# Redesigning a Three-Helix Minibinder Against a HicB-Like Antitoxin

The target is a HicB-like antitoxin of toxin-antitoxin system domain-containing protein from Gammaproteobacteria.

Target sequence: MPYPAHITTIDEENGQKAHRIEIGDFDNLHVTATTKEEAVHRASEVLLRTLAIAAQKGERVPSPGALPVNDPDYIMICPLNPGSTPL

Starting binder sequence: SNFEEVMKEILKEVVEDIYEENEDDPEGLVERIKGFAKAMIEIVEQNEEMVEQLLEIFSIVLYEILDPDLAEEILEAIEEVIEEVVEENEN

Predicted starting complex, target first:
């Protein structure tokens, strides 16, 4: 059950790039990493953990929102592939 | 590639928490873990291979943390939940 997520590239003070992924269907679910691939892995893992915590508490999870059409900054994050390549 | 390792770690943390909360209540422990397993199965239910993999991971975690007879009882309950979910999806 993949969720749409927004990815941005941020230039940090030391000249390194950071890739931030935010999953908007959840409150304050975001990750940052120095490579896009690592950010996707971390997002998938955090998403999976978030779903499991909701399950532990007996809480409903939000349904995945619509993926914005023609927006290259949106990707799908799958909780079932925390270690796999995105898309 | 890391799904099994990540899921195992997550399930271990959750099962340990439930165990600690229900140490003196084996029936409550079974009900809590069954409810958690049902919610997890519903999250992955569209992928039958992942449901089977989730069951395998639950087996590993439950036998690691719980007495073998209790782990077996809970796994049987989880298998019944999987059968119910599969039957609902066949229609």

All structures and binding outcomes described here were computed by modelling each interface and scoring the model; none was measured.

## Helices 1 and 2 on the target's helices

The first variant carried p.Asn2Arg + p.Met40Phe + p.Ile43Tyr + p.Gln46Glu, and it was a better predicted binder than the starting design. In helix 1, Asn2 had made only marginal contact with target Pro82; Arg2 formed salt bridges with target Glu38 and Glu45, despite lying near the like-charged Arg42. In helix 2, Met40 had packed on target Ala52, and Phe40 also reached Leu48 and Leu51. Ile43 had touched only target Leu51; Tyr43 added Ala54, Ala55 and Val61, and its side chain hydrogen-bonded to the backbone of Glu59. In the loop that follows, Glu46 gained contact with target Pro2. Better-matched charge and larger aromatic surfaces probably contributed, but the four substitutions were not separated. All four were carried forward.

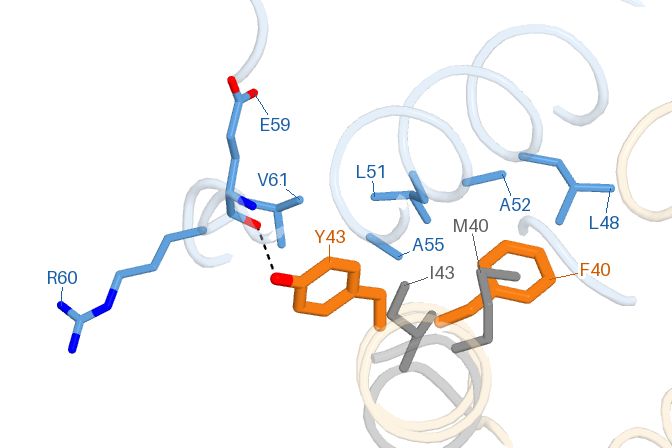
Close-up of p.Ile43Tyr and p.Met40Phe, with the old side chains in gray, the new ones in orange and target residues, including Leu48, Leu51, Ala55 and Val61, in blue. The close-ups each come from a single predicted structure, whose polar contacts are dashed; the text follows the consensus of the predictions, so the two can differ.

The next variant tested p.Phe3Glu alone, near the start of helix 1. It was predicted to be neutral. Phe3 had packed on target Leu80 and Pro82, whereas Glu3 kept only the contact with Pro82. The lost contact with Leu80 seems to have mattered little in this setting, perhaps because the site can accept a polar side chain. The best design so far kept Phe3.

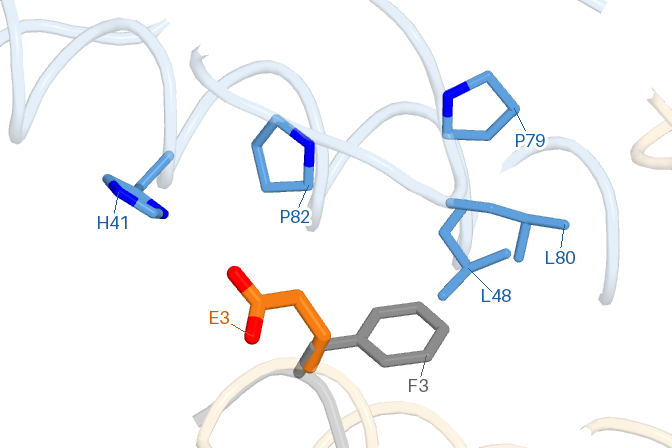
Close-up of p.Phe3Glu near target Leu80 and Pro82.

Helices 1 and 2 both changed in the variant with p.Arg2Lys + p.Met7Tyr + p.Tyr43Leu + p.Val44Asp. Computed binding went down sharply, and the model could not place this binder with confidence. At stake were the salt bridges from Arg2 to target Glu38 and Glu45, the packing of Met7 on Leu48, and Tyr43's contacts with Leu51, Ala54, Ala55, Val61 and the Glu59 backbone. Val44 had packed on target Leu51 and Leu80 while its backbone hydrogen-bonded to that of Met1. A likely contributor is Asp44, which would put a negative charge against those two leucines. The variant was set aside.

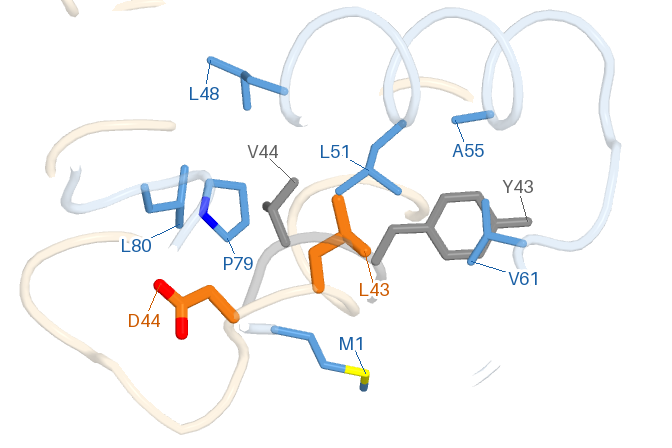
Close-up of p.Tyr43Leu and p.Val44Asp, with the variant laid onto the earlier design's pose, near target Met1, Leu51, Val61 and Leu80.

All three helices were altered by p.Val6Lys + p.Phe36Tyr + p.Val44Tyr + p.Met50Ile. This variant was expected to hurt binding badly, again without a trustworthy pose. Val6 had packed on target Glu45, Phe36 on Ala52, Ala55 and Gln56, Val44 on Leu51 and Leu80, and Met50, in helix 3, on Leu80 and Asn81. Tyrosine is much larger than valine, so crowding at position 44 is one plausible cause, though the group cannot prove it. The best design so far was unchanged.

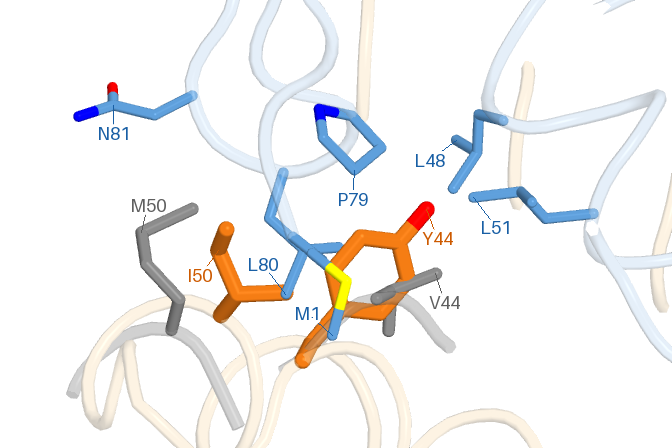
Close-up of p.Val44Tyr and p.Met50Ile, with the variant laid onto the earlier design's pose, near target Leu51, Leu80 and Asn81.

Another variant combined p.Val6Ile + p.Phe36Gly + p.Glu42Phe + p.Tyr43Phe. It, too, was predicted to be strongly deleterious, and no reliable placement emerged. Val6 and Ile6 are similar in character, and Glu42 had no steady contact with the target to lose. Phe36, by contrast, had filled a site beside target Ala52, Ala55 and Gln56, and glycine has no side chain with which to do so; that may be part of the reason. Tyr43Phe would also remove the hydroxyl from a side chain that hydrogen-bonded to the Glu59 backbone. None of these substitutions was kept.

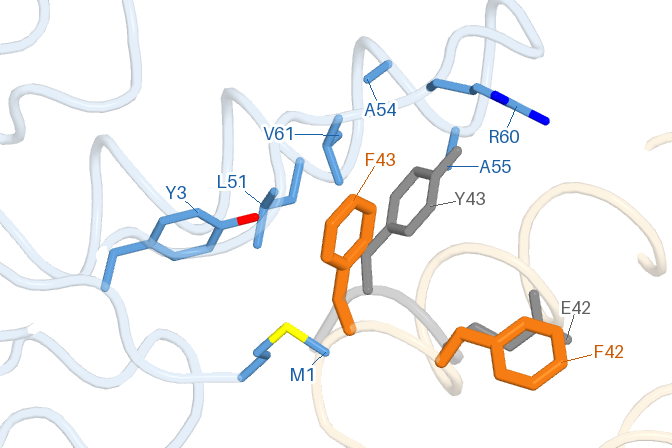
Close-up of p.Tyr43Phe and p.Glu42Phe, with the variant laid onto the earlier design's pose, near target Leu51, Ala54, Ala55 and Val61.

## Helix 3 beside the target's Leu80

In helix 3, p.Met50Gln was tested alone. The substitution was predicted to be beneficial. Met50 had packed on target Leu80 and Asn81, while Gln50 kept only Leu80, so the contact list does not account for the gain. One inference is that a polar side chain suits this position better than a fully greasy one. Because nothing else changed, the predicted improvement belongs to this substitution, and Gln50 entered the best design so far.

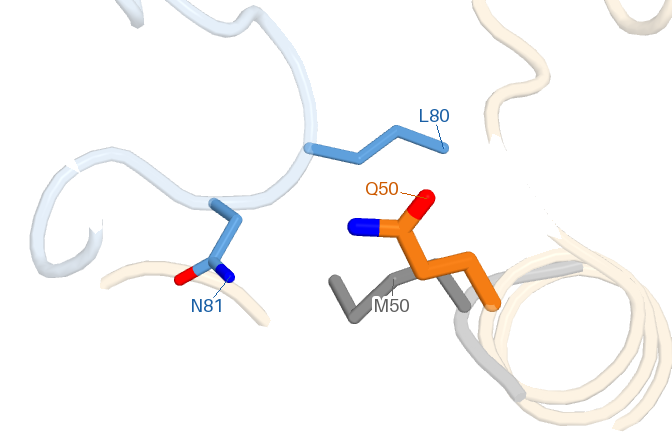
Close-up of p.Met50Gln beside target Leu80 and Asn81.

With Gln50 in place, a variant brought together p.Ile10Tyr + p.Glu13Asp + p.Phe36Tyr + p.Glu45Asn. Predicted affinity was far lower, and the pose was not dependable. In helix 1, Ile10 had packed on target Leu48 and Arg49, and Glu13 had formed a salt bridge with Arg49. Phe36 had covered target Ala52, Ala55 and Gln56, while Glu45, in the loop after helix 2, had only grazed Met1 and Leu80. Asp13 would keep the negative charge but on a shorter side chain, which may reach Arg49 less well. The earlier residues stayed.

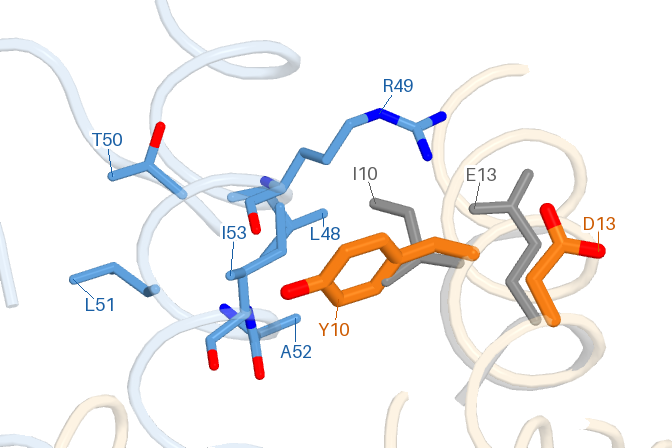
Close-up of p.Ile10Tyr and p.Glu13Asp, with the variant laid onto the earlier design's pose, near target Leu48, Arg49 and Ala52.

Two of those positions changed again in p.Glu13Trp + p.Phe36Arg. The pair made a much poorer predicted binder, with no convincing model of the complex. Tryptophan cannot replace the salt bridge that Glu13 had made with target Arg49. At position 36, arginine would set a charged group where an aromatic ring had packed on target Ala52 and Ala55, and this mismatch may have weighed on the prediction. The shares of the two substitutions remain unknown, and neither was carried forward.

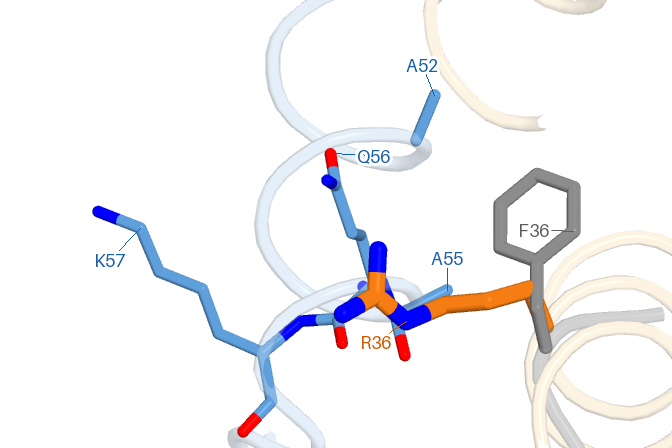
Close-up of p.Phe36Arg, with the variant laid onto the earlier design's pose, near target Ala52, Ala55 and Gln56.

Next came p.Val44Phe + p.Gln50Tyr, which put two aromatic residues near target Leu80. The pair was expected to hurt binding severely. Phe44 packed on target Pro79 and Leu80 but lost Leu51 and the backbone hydrogen bond with Met1. Tyr50 kept Leu80 and added Pro82. Around them, Tyr43 touched Met1 but lost Ala54, its side-chain hydrogen bond moved from the backbone of Glu59 to that of Leu51, and Glu46 left Pro2. The added bulk may have forced these rearrangements. Val44 and Gln50 were retained.

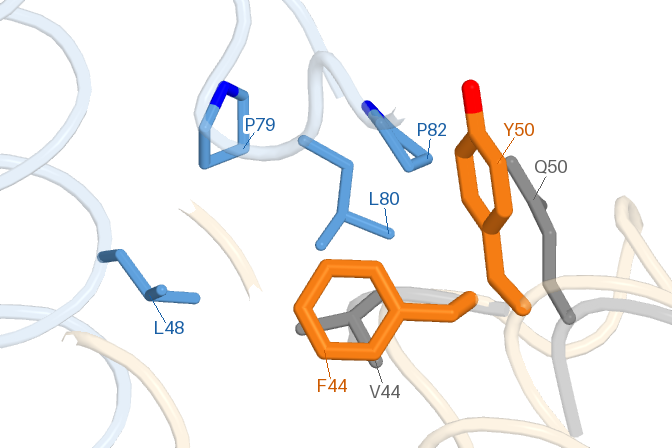
Close-up of p.Val44Phe and p.Gln50Tyr, with the old binder laid onto the new pose, near target Leu48, Pro79, Leu80 and Pro82.

## Helix 1 beside Leu48 and Pro82

On helix 1, p.Phe3Glu returned, this time as p.Phe3Glu + p.Met7Leu. Computed binding went up. Glu3 packed on target Pro82, where Phe3 had packed on Leu80, and Leu7 held the contact with Leu48 that Met7 had made. Val44 gained Leu48, while Phe40 lost Leu51 and Glu9 lost a salt bridge with Arg49. These mixed contacts do not explain the gain. Phe3Glu alone had been neutral, but that was before Gln50 was present, so the credit cannot be given to Met7Leu with certainty. Both substitutions joined the best design so far.

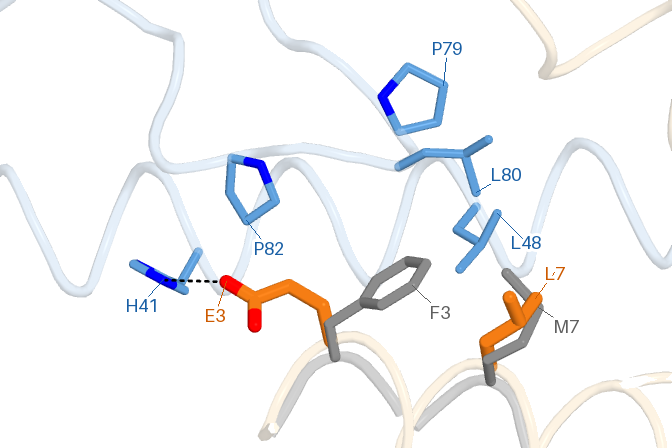
Close-up of p.Phe3Glu and p.Met7Leu near target Leu48, Leu80 and Pro82.

A broader variant combined p.Leu7Arg + p.Asp17Ser + p.Phe36Pro + p.Glu46Leu. It was predicted to be highly deleterious, and the binder shifted on the target. Arg7 still packed on target Leu48, and Ser17 still hydrogen-bonded to Gln56, as Asp17 had. Pro36, however, kept only Gln56, losing Ala52 and Ala55, and Leu46 gave up Pro2 for a slight touch on Leu80. Arg2 lost His41 and its salt bridge with Glu45, and Tyr43 lost its backbone hydrogen bond with Met1. Proline tends to disrupt helices, so Pro36 is a reasonable suspect. The variant was dropped.

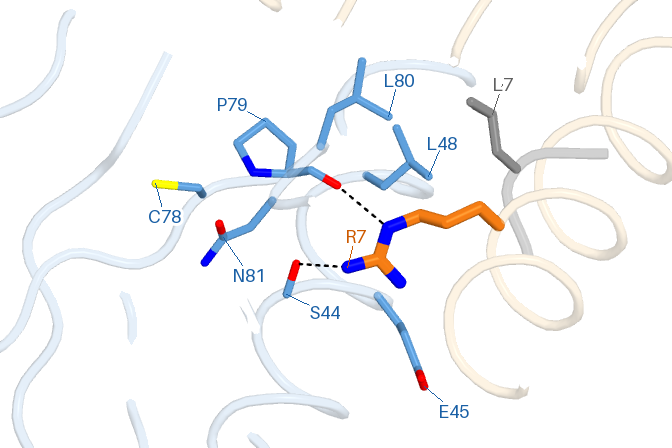
Close-up of p.Leu7Arg near target Glu45, Leu48, Pro79 and Leu80.

The variant p.Glu9Leu + p.Asp17Ser + p.Val44Ala + p.Glu46Arg reached from helix 1 to the loop after helix 2. Its predicted affinity was much lower, and the model gave no firm position for it. Glu9 had made only slight contact with target Arg49, but Asp17 had hydrogen-bonded to Gln56, Val44 had packed on Leu48, Leu51 and Leu80, and Glu46 had packed on Pro2. Alanine is smaller than valine and would probably fill the space among the three leucines less well. The best design so far stood.

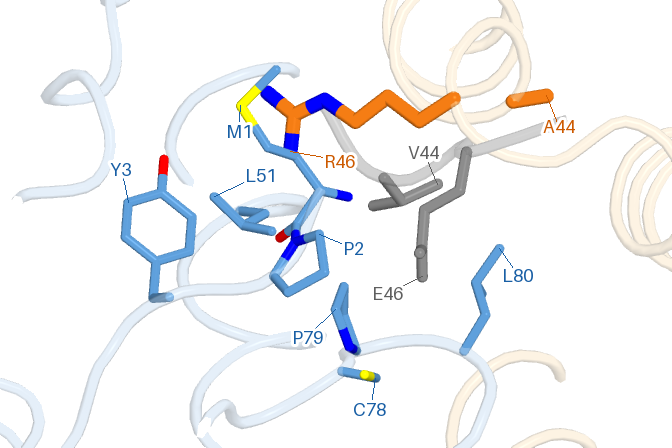
Close-up of p.Val44Ala and p.Glu46Arg, with the variant laid onto the earlier design's pose, near target Met1, Pro2, Leu51 and Leu80.

## Phe40 and the residues around it

In the middle of helix 2, p.Phe40Val was tested by itself. This single substitution was predicted to be strongly deleterious. Phe40 had packed on target Leu48 and Ala52; Val40 made only a faint contact with Ala55. Nearby, Leu7 gained Leu80 and Val44 gained Pro79, but Val44 lost Leu48. Valine is probably too small to cover the surface that the phenylalanine ring had covered. Phe40 remained.

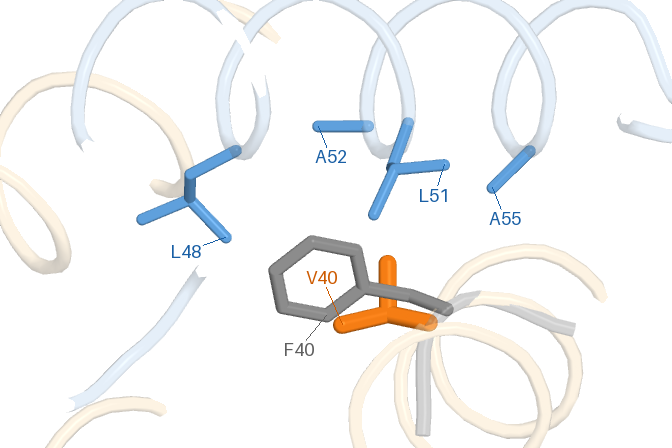
Close-up of p.Phe40Val near target Leu48, Leu51, Ala52 and Ala55.

Helix 3 was revisited with p.Gln50Ile, also alone. The result was a far poorer predicted binder. Ile50 packed on target Leu80 just as Gln50 had, yet Val44 lost Leu48 and Leu51 while gaining Pro79, and Phe40 gained Leu51. These modest shifts do not fully explain so large a drop. Losing the polar side chain may matter, which would agree with the gain predicted for Met50Gln. Gln50 was kept.

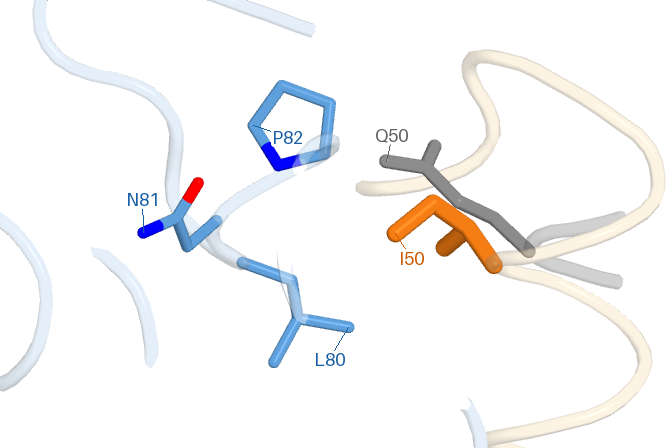
Close-up of p.Gln50Ile near target Leu80, Asn81 and Pro82.

Two helix 1 residues changed in p.Arg2Gln + p.Glu9Tyr. The pair was expected to hurt binding greatly. Arg2 had formed salt bridges with target Glu38 and Glu45 and packed on His41, whereas Gln2 had no steady contact. Position 9 touched Arg49 only lightly before and after. Elsewhere, Asp17 lost Gln56, Tyr43 its backbone hydrogen bond with Met1, and Val44 its contact with Leu48, while Leu7 gained Leu80. An uncharged glutamine cannot form salt bridges with the two glutamates, a likely part of the loss, although Glu9Tyr was not tested separately. The best design so far kept both original residues.

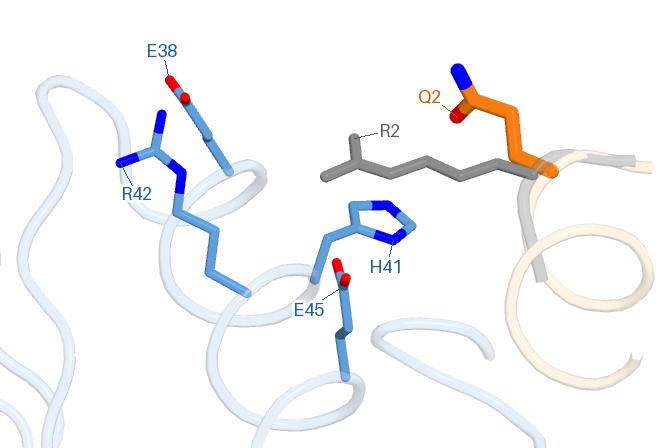
Close-up of p.Arg2Gln near target Glu38, His41, Arg42 and Glu45.

The variant p.Leu7Ser + p.Glu9Gln + p.Ala39Met + p.Phe40Arg altered the facing sides of helices 1 and 2. Computed binding fell steeply, and the binder took up a different pose. Ser7 left target Leu48 for Leu87, packing there and hydrogen-bonding to its backbone through the side chain. Gln9 had no steady contact. Met39 moved from Ala55 to Glu37, Glu38 and His41, and Arg40 packed on His41, Leu80 and Leu87 instead of Leu48 and Ala52. Replacing two greasy residues with polar ones probably weakened the original docking. None of the four was adopted.

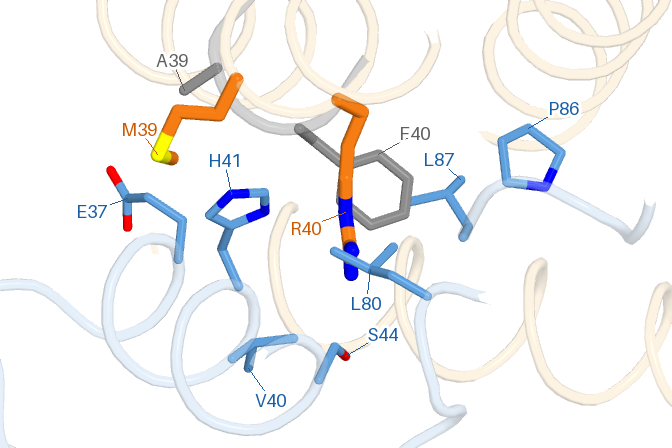
Close-up of p.Phe40Arg and p.Ala39Met, with the old binder laid onto the new pose, near target Glu38, His41, Leu80 and Leu87.

Position 40 changed once more in p.Glu3Gln + p.Phe40Asn. The pair was predicted to be severely deleterious, and its placement could not be trusted. Glu3 had packed on target Pro82, and Phe40 on Leu48 and Ala52. Asparagine is small and polar, so it would be a poor substitute for the aromatic ring; the effect of Glu3Gln cannot be told apart. The earlier pair was retained.

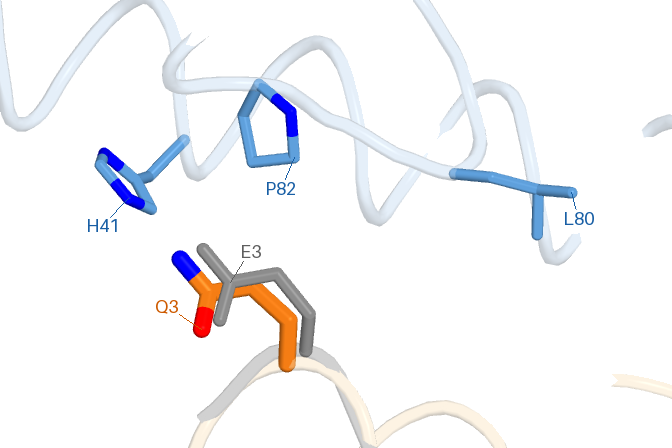
Close-up of p.Glu3Gln, with the variant laid onto the earlier design's pose, near target His41, Leu80 and Pro82.

## Across helices 1 and 2

Four positions changed in p.Glu3Asp + p.Leu7Val + p.Glu13Lys + p.Tyr43His, a much poorer predicted binder. Asp3 still packed on target Pro82 and Val7 on Leu48. Lys13 lost the salt bridge with Arg49, though Glu9 gained one. His43 kept Leu51, Ala55 and Val61 but lost Ala54 and both hydrogen bonds, to Met1 and to the Glu59 backbone. Arg2 lost Glu45, Asp17 lost Gln56, and Val44 lost Leu48. Lysine's positive charge, facing that of Arg49, may have contributed. No substitution was carried forward.

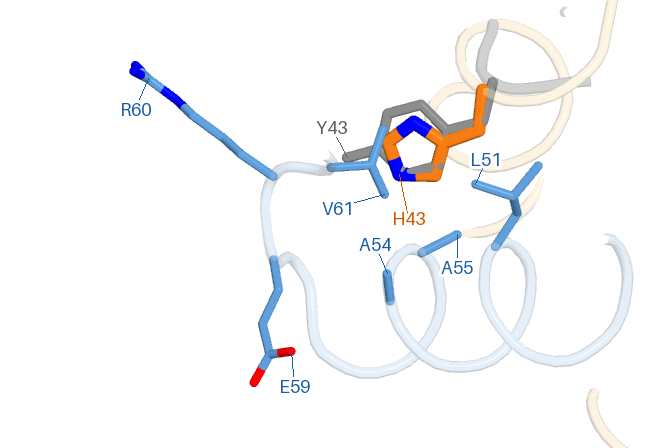
Close-up of p.Tyr43His near target Leu51, Ala55, Glu59 and Val61.

The variant p.Leu7His + p.Asp17Glu + p.Phe36Leu + p.Phe40Trp was likewise expected to hurt binding by a wide margin, and its pose shifted. His7 kept target Leu48, added Leu80 and Pro82, and hydrogen-bonded to the Leu80 backbone. Glu17 packed on Gln56 without Asp17's hydrogen bond, Leu36 kept only Ala55, and Trp40 still covered Leu48 and Ala52. Glu3 and Val6 gained Leu80, and Val14 gained Ala52; Arg2 lost Glu45, Ala39 lost Ala55, and Tyr43 lost Ala54. New contacts thus did not bring a better prediction. Tryptophan's extra bulk may have helped push the binder out of place. The best design so far was again left as it was.

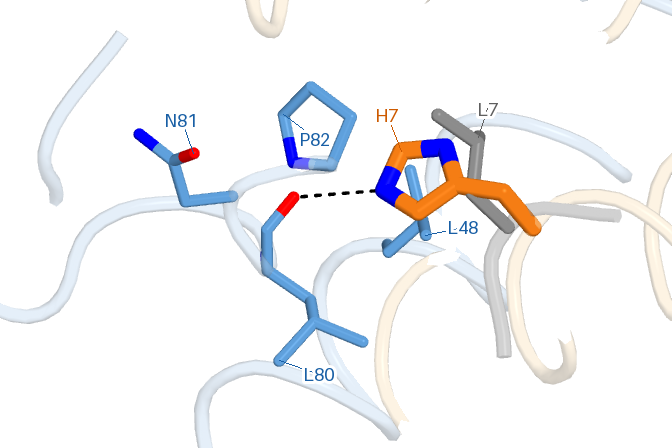
Close-up of p.Leu7His near target Leu48, Leu80, Asn81 and Pro82.

## The final design and what this target wants

The best design overall was the one that combined Arg2, Glu3, Leu7, Phe40, Tyr43, Glu46 and Gln50. It is predicted to bind far better than the starting design, with a confidently modelled interface.

Final binder sequence: SREEEVLKEILKEVVEDIYEENEDDPEGLVERIKGFAKAFIEYVEENEEQVEQLLEIFSIVLYEILDPDLAEEILEAIEEVIEEVVEENEN

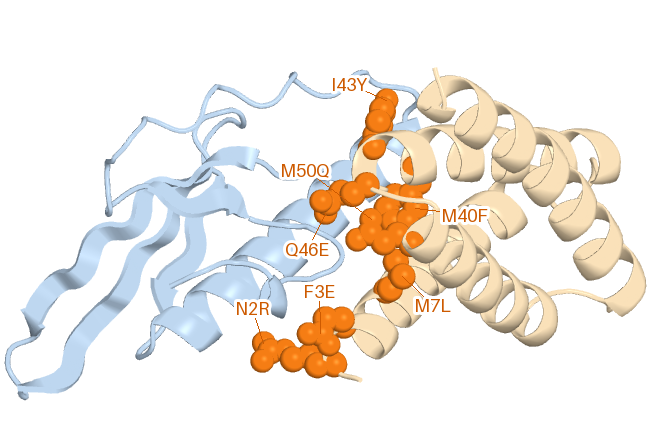
The whole final complex, with the target in pale blue, the binder in pale orange and the side chains that differ from the start shown as orange spheres.

The predictions favor a greasy, well-fitted center on helix 2. Position 40 has the clearest case: phenylalanine covers target Leu48 and Ala52, and valine alone was predicted to be much worse. Phe36 against Ala52 and Ala55, Tyr43 against Leu51 and Val61, and Val44 among Leu48, Leu51 and Leu80 also look worth keeping. Every replacement at those three positions fared badly, but always alongside other substitutions.

On helix 1, the predictions favor charges that answer the target's: Arg2 for Glu38 and Glu45, and Glu13 for Arg49. Leu7 suits Leu48, and Glu3 is acceptable beside Pro82. The evidence for these positions also comes largely from combined changes.

On helix 3, position 50 favors glutamine over both methionine and isoleucine, each compared singly, although the contacts do not show why.

What to avoid, then, is a small or polar residue at position 40, a greasy one at position 50 and, more tentatively, charge or extra bulk at position 44 and lost or reversed charge at positions 2 and 13. Nor should added contacts be taken as proof of a better design: several variants gained some and were still predicted to bind far worse.